Lecture Notes: Designing a Helical Minibinder against a VbhA-like Antitoxin Domain

Target, the Antitoxin VbhA domain-containing protein from Cyanobacteriota (possibly one domain of it): MNRIRDVVQKALATGYLTVEAENQLRQLLTTRYDLEDFNAFMALQEAAMTGKVKQESRERCGIK
Binder, the 84-residue starting minibinder: PTIKEQLEELKRFMEAGGAHMPIYSDINNIRVDAKNVGDKKLVRQLSVALDKLKPVVSQNLSEEEIEEKMSEILDIIEQAIKDQ

In silico complex, binder last:
Amino acid sequence: MNRIRDVVQKALATGYLTVEAENQLRQLLTTRYDLEDFNAFMALQEAAMTGKVKQESRERCGIK
Amino acid sequence: PTIKEQLEELKRFMEAGGAHMPIYSDINNIRVDAKNVGDKKLVRQLSVALDKLKPVVSQNLSEEEIEEKMSEILDIIEQAIKDQ
């Protein structure tokens, strides 16, 4: 998976964002991205906030 | 790491000139944590920060406007750290 939109679509379809996928997105976001990749990323952010996508990074960390 | 520790790490990343979309992701991740622990004030603070960052990441701003927005966002993060 080499594009932001591809990583996002997999996370939305499975409902789960792995630490590996999150790190990959972070690297891709430091490079040039088009409007489709931007919108996909924003949709993922909303899905994470509403709980539609669970993030491995947030489930493993103890919340104080 | 604790929410305070995450905010402090974010502040360091922003001060080091971190890329804006990774900053957006970091703020939203902390907002998810804040929601999960029921810290409604922090959720509101971070939501304001994300609203300010959205025009920056959409690349519709001048260099001067970006610097002003990033300064405003950093102020929000610093206040959130103090509130922890």

The binding site on the target was built mostly from helices. Its greasy part held Leu25, Leu29, Phe38, Phe41, Met42, Ala48 and Met49, with Tyr33 in a loop close by. Around this lay polar and charged residues: Glu22, Arg26, Gln45, Gln55 and Arg58. A binder therefore had to cover a hydrophobic surface and also answer two positive charges.

The starting design did most of this with its second helix. Binder Met21 rested against target Leu29, Tyr33, Phe38 and Phe41, and binder Tyr24 covered Phe41, Met42 and Gln45. Binder Asp26 and Asp33 formed salt bridges with target Arg26 and Arg58. Binder Asn28 hydrogen-bonded to Gln45, both to its side chain and to its backbone. From the third helix, binder Val57 and Ser58 touched Phe38. The structures and binding outcomes in these notes are all model predictions, and experiments could show something different.

The first candidate carried two mutations in helix 2 of the binder, Tyr24 to Trp and Val32 to Trp. This double variant showed strongly reduced predicted binding to the target, so the starting design remained the best design so far. Tyr24 had covered target Phe41, Met42 and Gln45, while Val32 had touched Met49 and Arg58. With both tryptophans in place, the model gave no reliable placement at the site. Tryptophan is larger than either original residue, and the added bulk was perhaps hard to fit, though the pair cannot say which mutation mattered more.

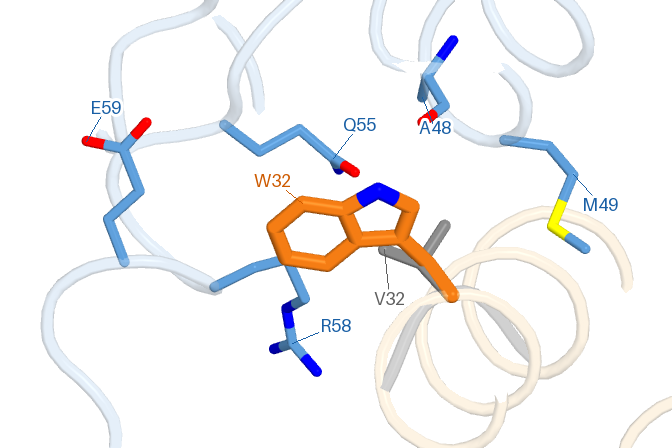
Val32 to Trp laid onto the earlier design's pose, old side chain gray, new one orange, and target residues including Ala48, Met49 and Arg58 blue. The close-ups each come from a single predicted structure, whose polar contacts are dashed; some don't hold up in repeat predictions, and the text doesn't count them.

The second candidate combined Met21 to Leu with Tyr24 to Phe, again in helix 2. For this variant, the interface with the target was predicted to bind worse, and the best design so far was kept. Both new side chains touched the same target residues as the old ones: Leu21 met Leu29, Tyr33, Phe38 and Phe41, and Phe24 met Phe41, Met42 and Gln45. One neighboring contact disappeared, between binder Pro22 and target Arg26. The contacts at the two mutated positions do not explain the loss.

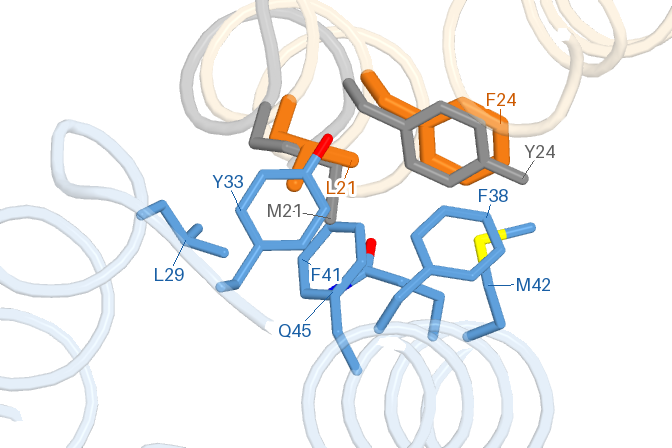
Met21 to Leu and Tyr24 to Phe, shown with target Leu29, Tyr33, Phe38, Phe41, Met42 and Gln45.

The third candidate carried Phe13 to Arg in helix 1 and Met21 to Glu in helix 2. With these mutations applied to the binder, binding was predicted to go down sharply, and neither was carried forward. Phe13 had made only a marginal contact with target Arg26, whereas Met21 sat among Leu29, Tyr33, Phe38 and Phe41. The model could not place the double variant with confidence. A charged glutamate probably suits that greasy surroundings poorly, but the arginine at position 13 may have contributed too.

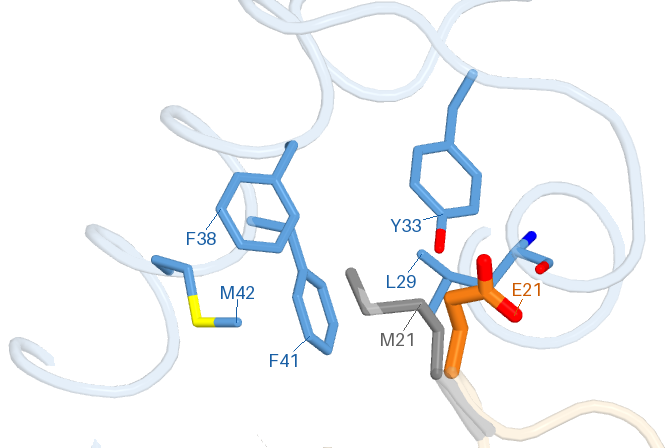
Met21 to Glu laid onto the earlier design's pose, near target Leu29, Tyr33, Phe38, Phe41 and Met42.

The fourth candidate had a single mutation, Ala19 to Leu, in the loop before helix 2. The predicted effect of this mutation on binding was negative, and the best design so far stayed in place. Ala19 had no steady contact with the target. Leu19 reached target Thr30, yet binder Pro22 lost its contact with Arg26. A larger greasy side chain beside a polar threonine may have offered little in return for that change. The lesson is that a new contact does not guarantee a better prediction.

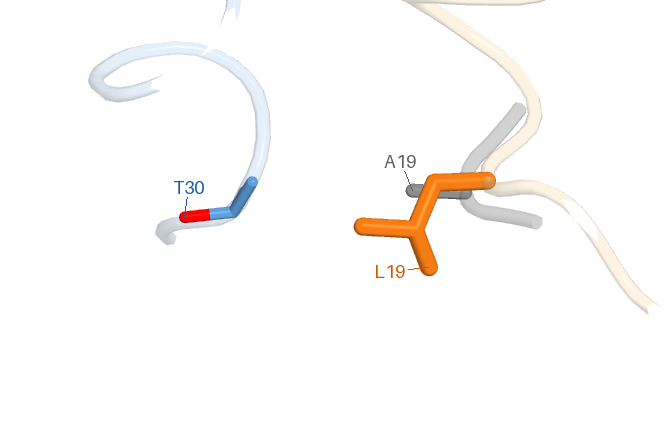
Ala19 to Leu, shown with target Thr30.

The fifth candidate paired Met21 to Ile in helix 2 with Val43 to Leu in helix 3. As a result of the two mutations, predicted affinity decreased sharply, and both were dropped. Met21 had been in contact with Leu29, Tyr33, Phe38 and Phe41, while Val43 had only grazed target Met49. No dependable pose came out for the pair, so there are no new contacts to read. Isoleucine is hydrophobic like methionine, so loss of greasy character is not an obvious explanation.

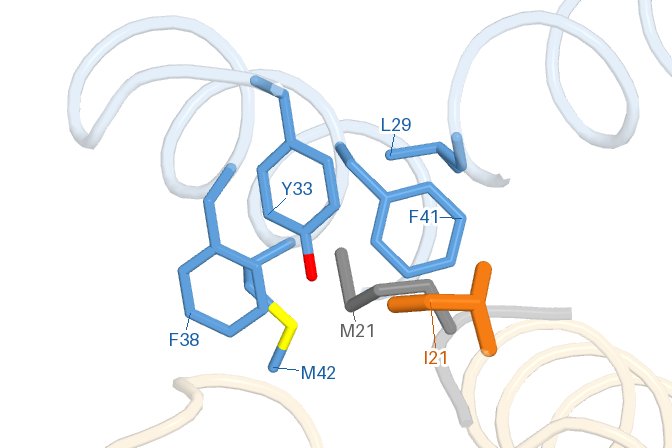
Met21 to Ile, shown with target Leu29, Tyr33, Phe38, Phe41 and Met42.

The sixth candidate paired Met21 to Ile with Asn28 to His, both in helix 2. For this variant, binding was expected to be far weaker than that of the best design so far, which was retained. Asn28 had hydrogen-bonded to the side chain and backbone of target Gln45, and Met21 had made its usual greasy contacts. The variant's placement was too uncertain to show what replaced them. Histidine is bulkier than asparagine and may not have reproduced its polar contacts, but the two mutations cannot be separated here.

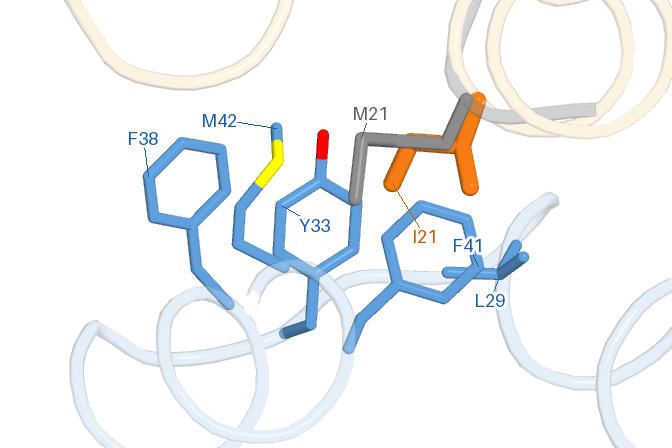
Met21 to Ile laid onto the earlier design's pose, near target Leu29, Tyr33, Phe38, Phe41 and Met42.

The seventh candidate carried one mutation, Tyr24 to Pro, in helix 2. The variant showed strongly reduced predicted binding to the target, and tyrosine was kept. Tyr24 had laid its aromatic ring against Phe41, Met42 and Gln45. With proline there, the model no longer found a pose it could trust. Proline has no aromatic ring and fits poorly within a helix, so this mutation probably harmed both the contact surface and the segment carrying it. Because it was made alone, the predicted loss belongs to it.

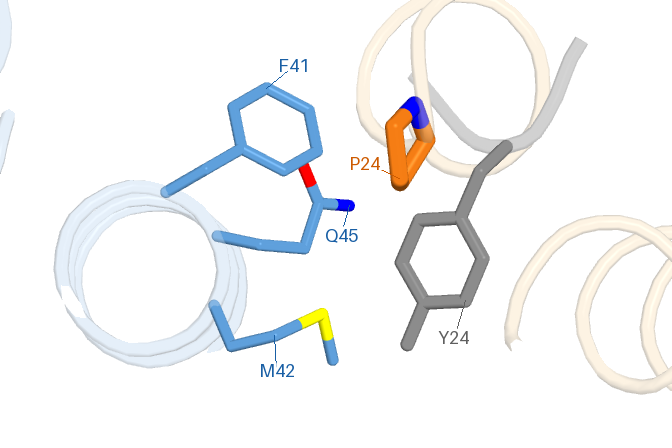
Tyr24 to Pro, shown with target Phe41, Met42 and Gln45.

The eighth candidate carried Val57 to Trp in helix 3. For this variant, the interface with the target was predicted to bind worse, and valine stayed. Val57 had touched target Phe38. Trp57 kept that contact and added one with Met42, so the contact list grew while the prediction fell. The tryptophan may simply have been too large for the space, although the contacts alone do not show this.

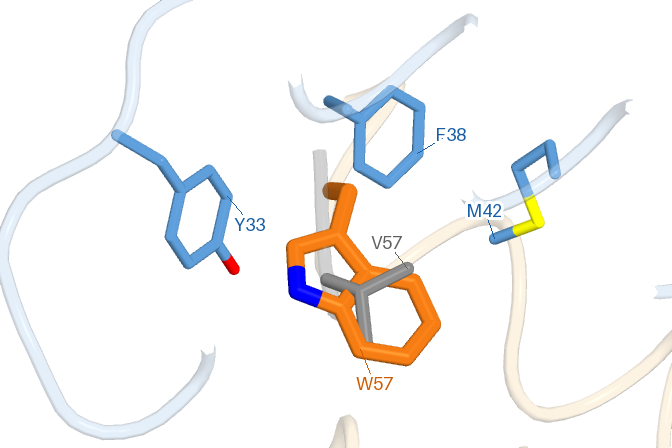
Val57 to Trp, shown with target Tyr33, Phe38 and Met42.

The ninth candidate carried Ser25 to Tyr in helix 2. With this mutation applied to the binder, binding was predicted to go up by a large margin, and the variant became the best design so far. Ser25 had touched only target Phe41. Tyr25 spread over Glu22, Leu25, Arg26, Leu29, Phe41 and Gln45. Two neighboring contacts were lost, Pro22 with Arg26 and the hydrogen bond from binder Asn29 to target Glu22. A large aromatic side chain with a polar hydroxyl probably suited this mix of greasy and polar residues far better than a small serine. As a single mutation, it can be credited with the predicted gain.

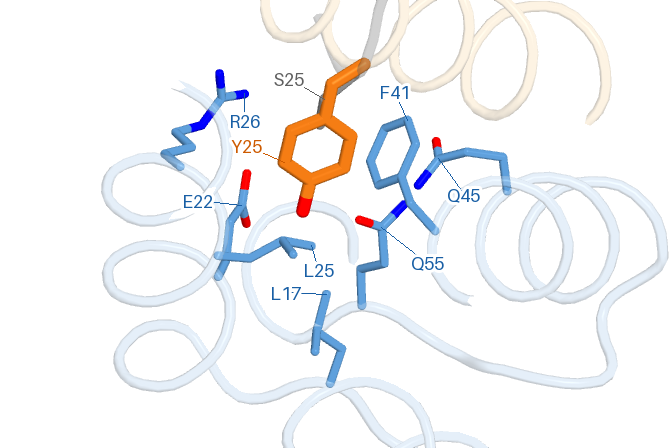
Ser25 to Tyr, shown with target residues including Glu22, Leu25, Arg26, Phe41 and Gln45.

The tenth candidate, built on the Tyr25 design, combined Met21 to Tyr with Val32 to Leu in helix 2. The predicted effect of the pair on binding was strongly negative, and the best design so far was unchanged. Met21 still lay against Leu29, Tyr33, Phe38 and Phe41, and Val32 now touched Ala48 and Met49. The model lost confidence in the pose once both were replaced. The tyrosine that helped at position 25 brought no such benefit in this pair, perhaps because it is bulkier than methionine, but the leucine may share the blame.

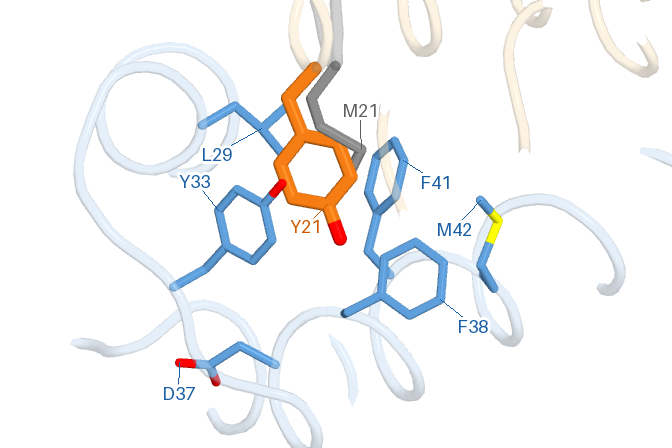
Met21 to Tyr, shown with target residues including Leu29, Tyr33, Phe38, Phe41 and Met42.

The eleventh candidate carried Met21 to Gln alone. As a result of this mutation, predicted affinity decreased sharply, and methionine was kept. Gln21 still touched Leu29 and Tyr33 and gained a hydrogen bond to Tyr33, but contact with Phe38 and Phe41 was gone. Elsewhere, binder Tyr25 gained a hydrogen bond to target Glu22. A polar side chain was probably a poor replacement for a greasy one next to two phenylalanines, and the new hydrogen bonds did not make up for it in the prediction.

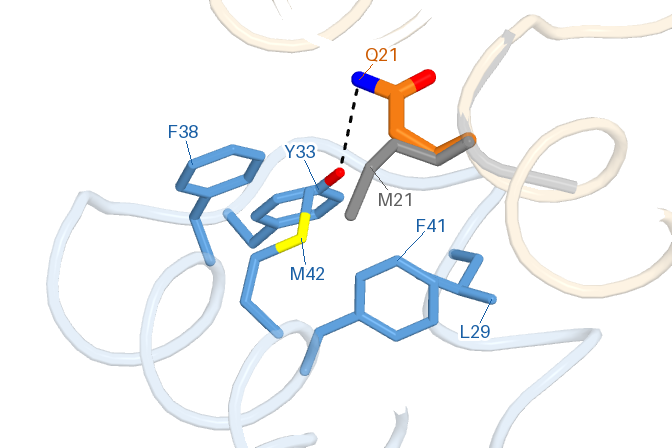
Met21 to Gln, shown with target Leu29, Tyr33, Phe38, Phe41 and Met42.

The twelfth candidate carried Arg44 to Lys in helix 3. For this variant, binding was expected to be about on par with that of the best design so far, which was left as it was. Neither arginine nor lysine had a steady contact with the target at this position. Both are positively charged, so the swap was chemically mild as well as remote. Binder Pro22 lost its contact with target Leu29, without a clear effect on the prediction.

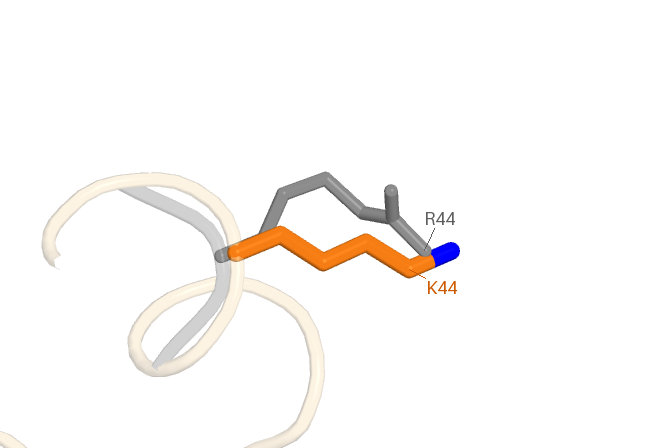
Arg44 to Lys, with no target residue close enough to be drawn.

The thirteenth candidate combined Val57 to Leu in helix 3 with Gln79 to Glu in helix 4. The double variant showed improved predicted binding to the target, and both mutations were carried forward into a new best design so far. Leu57 touched Phe38, just as Val57 had, and position 79 had no steady target contact before or after. Tyr25 gained a hydrogen bond to target Glu22. Leucine offers somewhat more greasy surface than valine, which may have helped beside Phe38, but the gain cannot be divided between the two mutations.

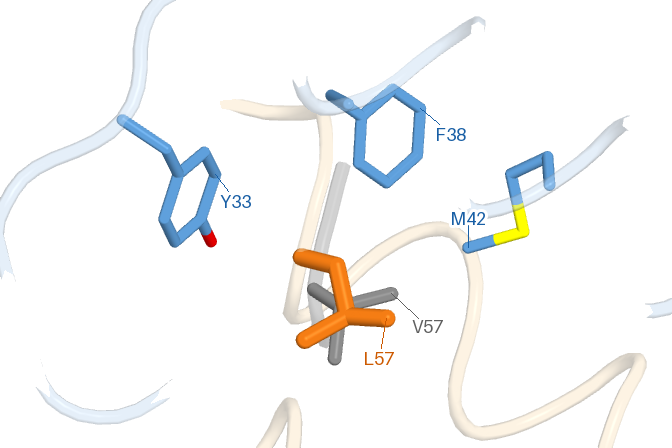
Val57 to Leu, shown with target Tyr33, Phe38 and Met42.

The fourteenth candidate combined Thr2 to Ile, in the loop at the start of the binder, with Asn28 to Gln in helix 2. For this variant, the interface was predicted to bind far worse, and neither mutation was kept. Position 2 made no steady contact either way. Gln28 kept its hydrogen bond to the backbone of target Gln45 but lost the one to that residue's side chain. Two more hydrogen bonds vanished, binder Gln6 to Arg58 and binder Tyr25 to Gln55. Glutamine carries the same amide group as asparagine on a longer side chain, and that extra length may have upset the arrangement.

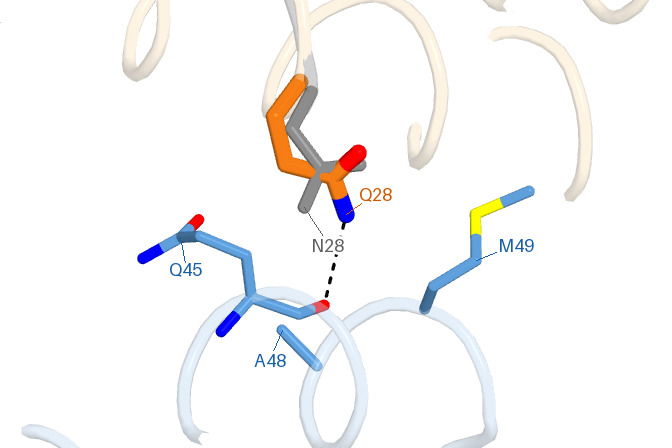
Asn28 to Gln, shown with target Gln45, Ala48 and Met49.

The fifteenth candidate combined Gly18 to Ala, in the loop, with Pro22 to Glu at the start of helix 2. With these mutations applied to the binder, binding was predicted to go up, and both were carried forward into a new best design so far. Binder Glu22 kept the contact with Leu29 and formed a salt bridge with target Arg26. Ala18 itself made no steady contact, though neighboring Ala19 now touched Thr30. Met21 lost its contact with Phe38, and Tyr25 lost its contact with Gln45. The opposite charges of glutamate and arginine offer a plausible reason for the gain, but alanine may have contributed.

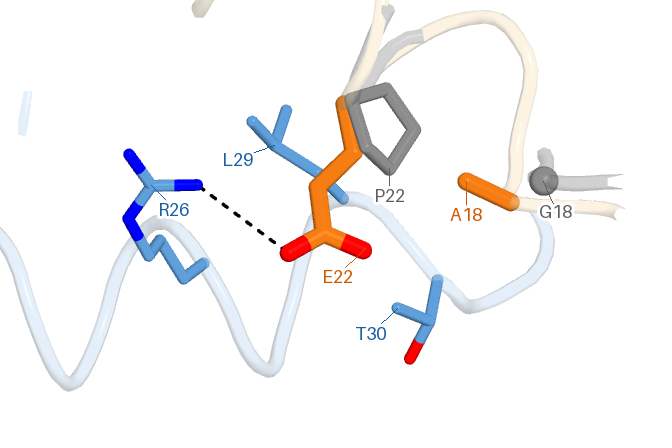
Pro22 to Glu and Gly18 to Ala, shown with target Arg26, Leu29 and Thr30.

The sixteenth candidate combined Asn28 to Asp in helix 2 with Leu57 to His in helix 3. The predicted effect of the pair on binding was strongly negative, and the best design so far was kept. Asp28 still touched Gln45 but lost both hydrogen bonds to it. Leu57 had touched Phe38 and hydrogen-bonded to Tyr33 through its backbone; His57 touched both residues and hydrogen-bonded to Tyr33 through its side chain. Met21 regained Phe38 and Tyr25 regained Gln45, yet the prediction still fell. The lost polar contacts at position 28 are a likely factor, though histidine's part remains unknown.

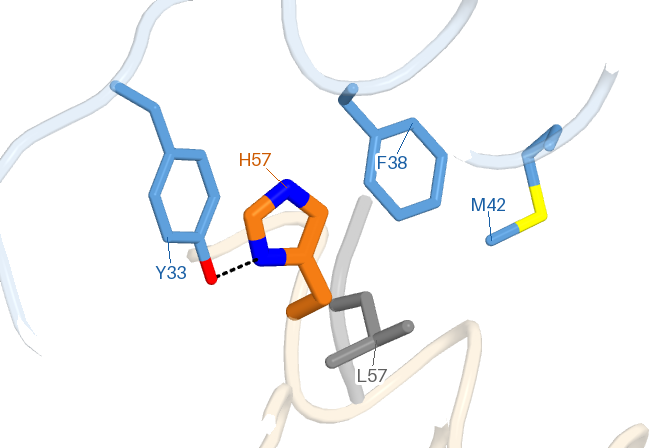
Leu57 to His, shown with target Tyr33, Phe38 and Met42.

The seventeenth candidate combined Arg31 to Lys in helix 2 with Val43 to Ala in helix 3. As a result of these mutations, predicted affinity held about steady, and the best design so far did not change. Lys31 touched Met49 as Arg31 had, while Ala43 lost the faint contact valine had made there. Binder Lys54 gained a contact with Met42, but Val32 lost Ala48 and Lys35 lost its hydrogen bond to the backbone of Met49. Lysine preserves arginine's positive charge, which may be why that swap was tolerated.

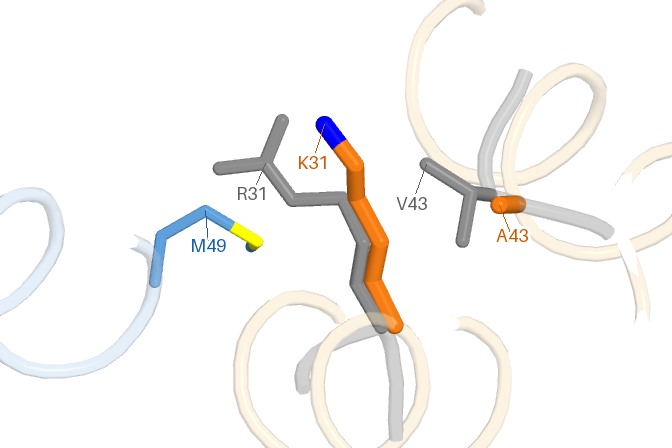
Arg31 to Lys and Val43 to Ala, shown with target Met49.

The best design overall was the one reached with the fifteenth candidate. It carried Gly18 to Ala, Pro22 to Glu, Ser25 to Tyr, Val57 to Leu and Gln79 to Glu, and its predicted binding was far stronger than that of the starting design.

Best design overall: PTIKEQLEELKRFMEAGAAHMEIYYDINNIRVDAKNVGDKKLVRQLSVALDKLKPVLSQNLSEEEIEEKMSEILDIIEEAIKDQ

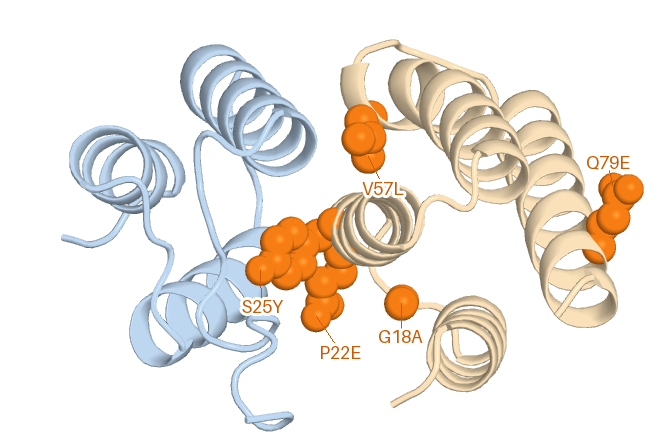
The whole final complex, target pale blue and binder pale orange, with the side chains that differ from the start as orange spheres.

What did this target want from a binder? The predictions favored a second helix that presents both greasy and polar side chains. The clearest lesson came from position 25, where a single change to tyrosine brought a large predicted gain as it covered the patch from target Glu22 to Phe41. Position 21 favored methionine beside Leu29, Tyr33 and Phe41. Glutamine alone was much worse there, and leucine, isoleucine, tyrosine and glutamate all appeared in losing pairs, so being hydrophobic may not be enough. At position 24, tyrosine is the side chain to keep and proline the one to avoid; phenylalanine and tryptophan were tested only alongside other mutations.

Position 28 favored asparagine, with its hydrogen bonds to Gln45. Histidine, glutamine and aspartate each came with large predicted losses, but always with a second mutation. Position 57 favored a medium-sized greasy residue: leucine was part of a winning pair, tryptophan alone was worse, and histidine was part of a losing pair. At position 22, glutamate is promising because it can pair with target Arg26, though it was tested only together with alanine at position 18. Binder Asp26 and Asp33 also paired with Arg26 and Arg58, and it seems sensible to keep them, although neither was varied.

The predictions gave no support for tryptophan at the positions tried, or for polar side chains in place of Met21. They also warn against counting contacts: Leu19 and Trp57 both gained one and still fared worse. Position 44, away from the interface, tolerated a like-charged swap and is a better place for changes made for other reasons.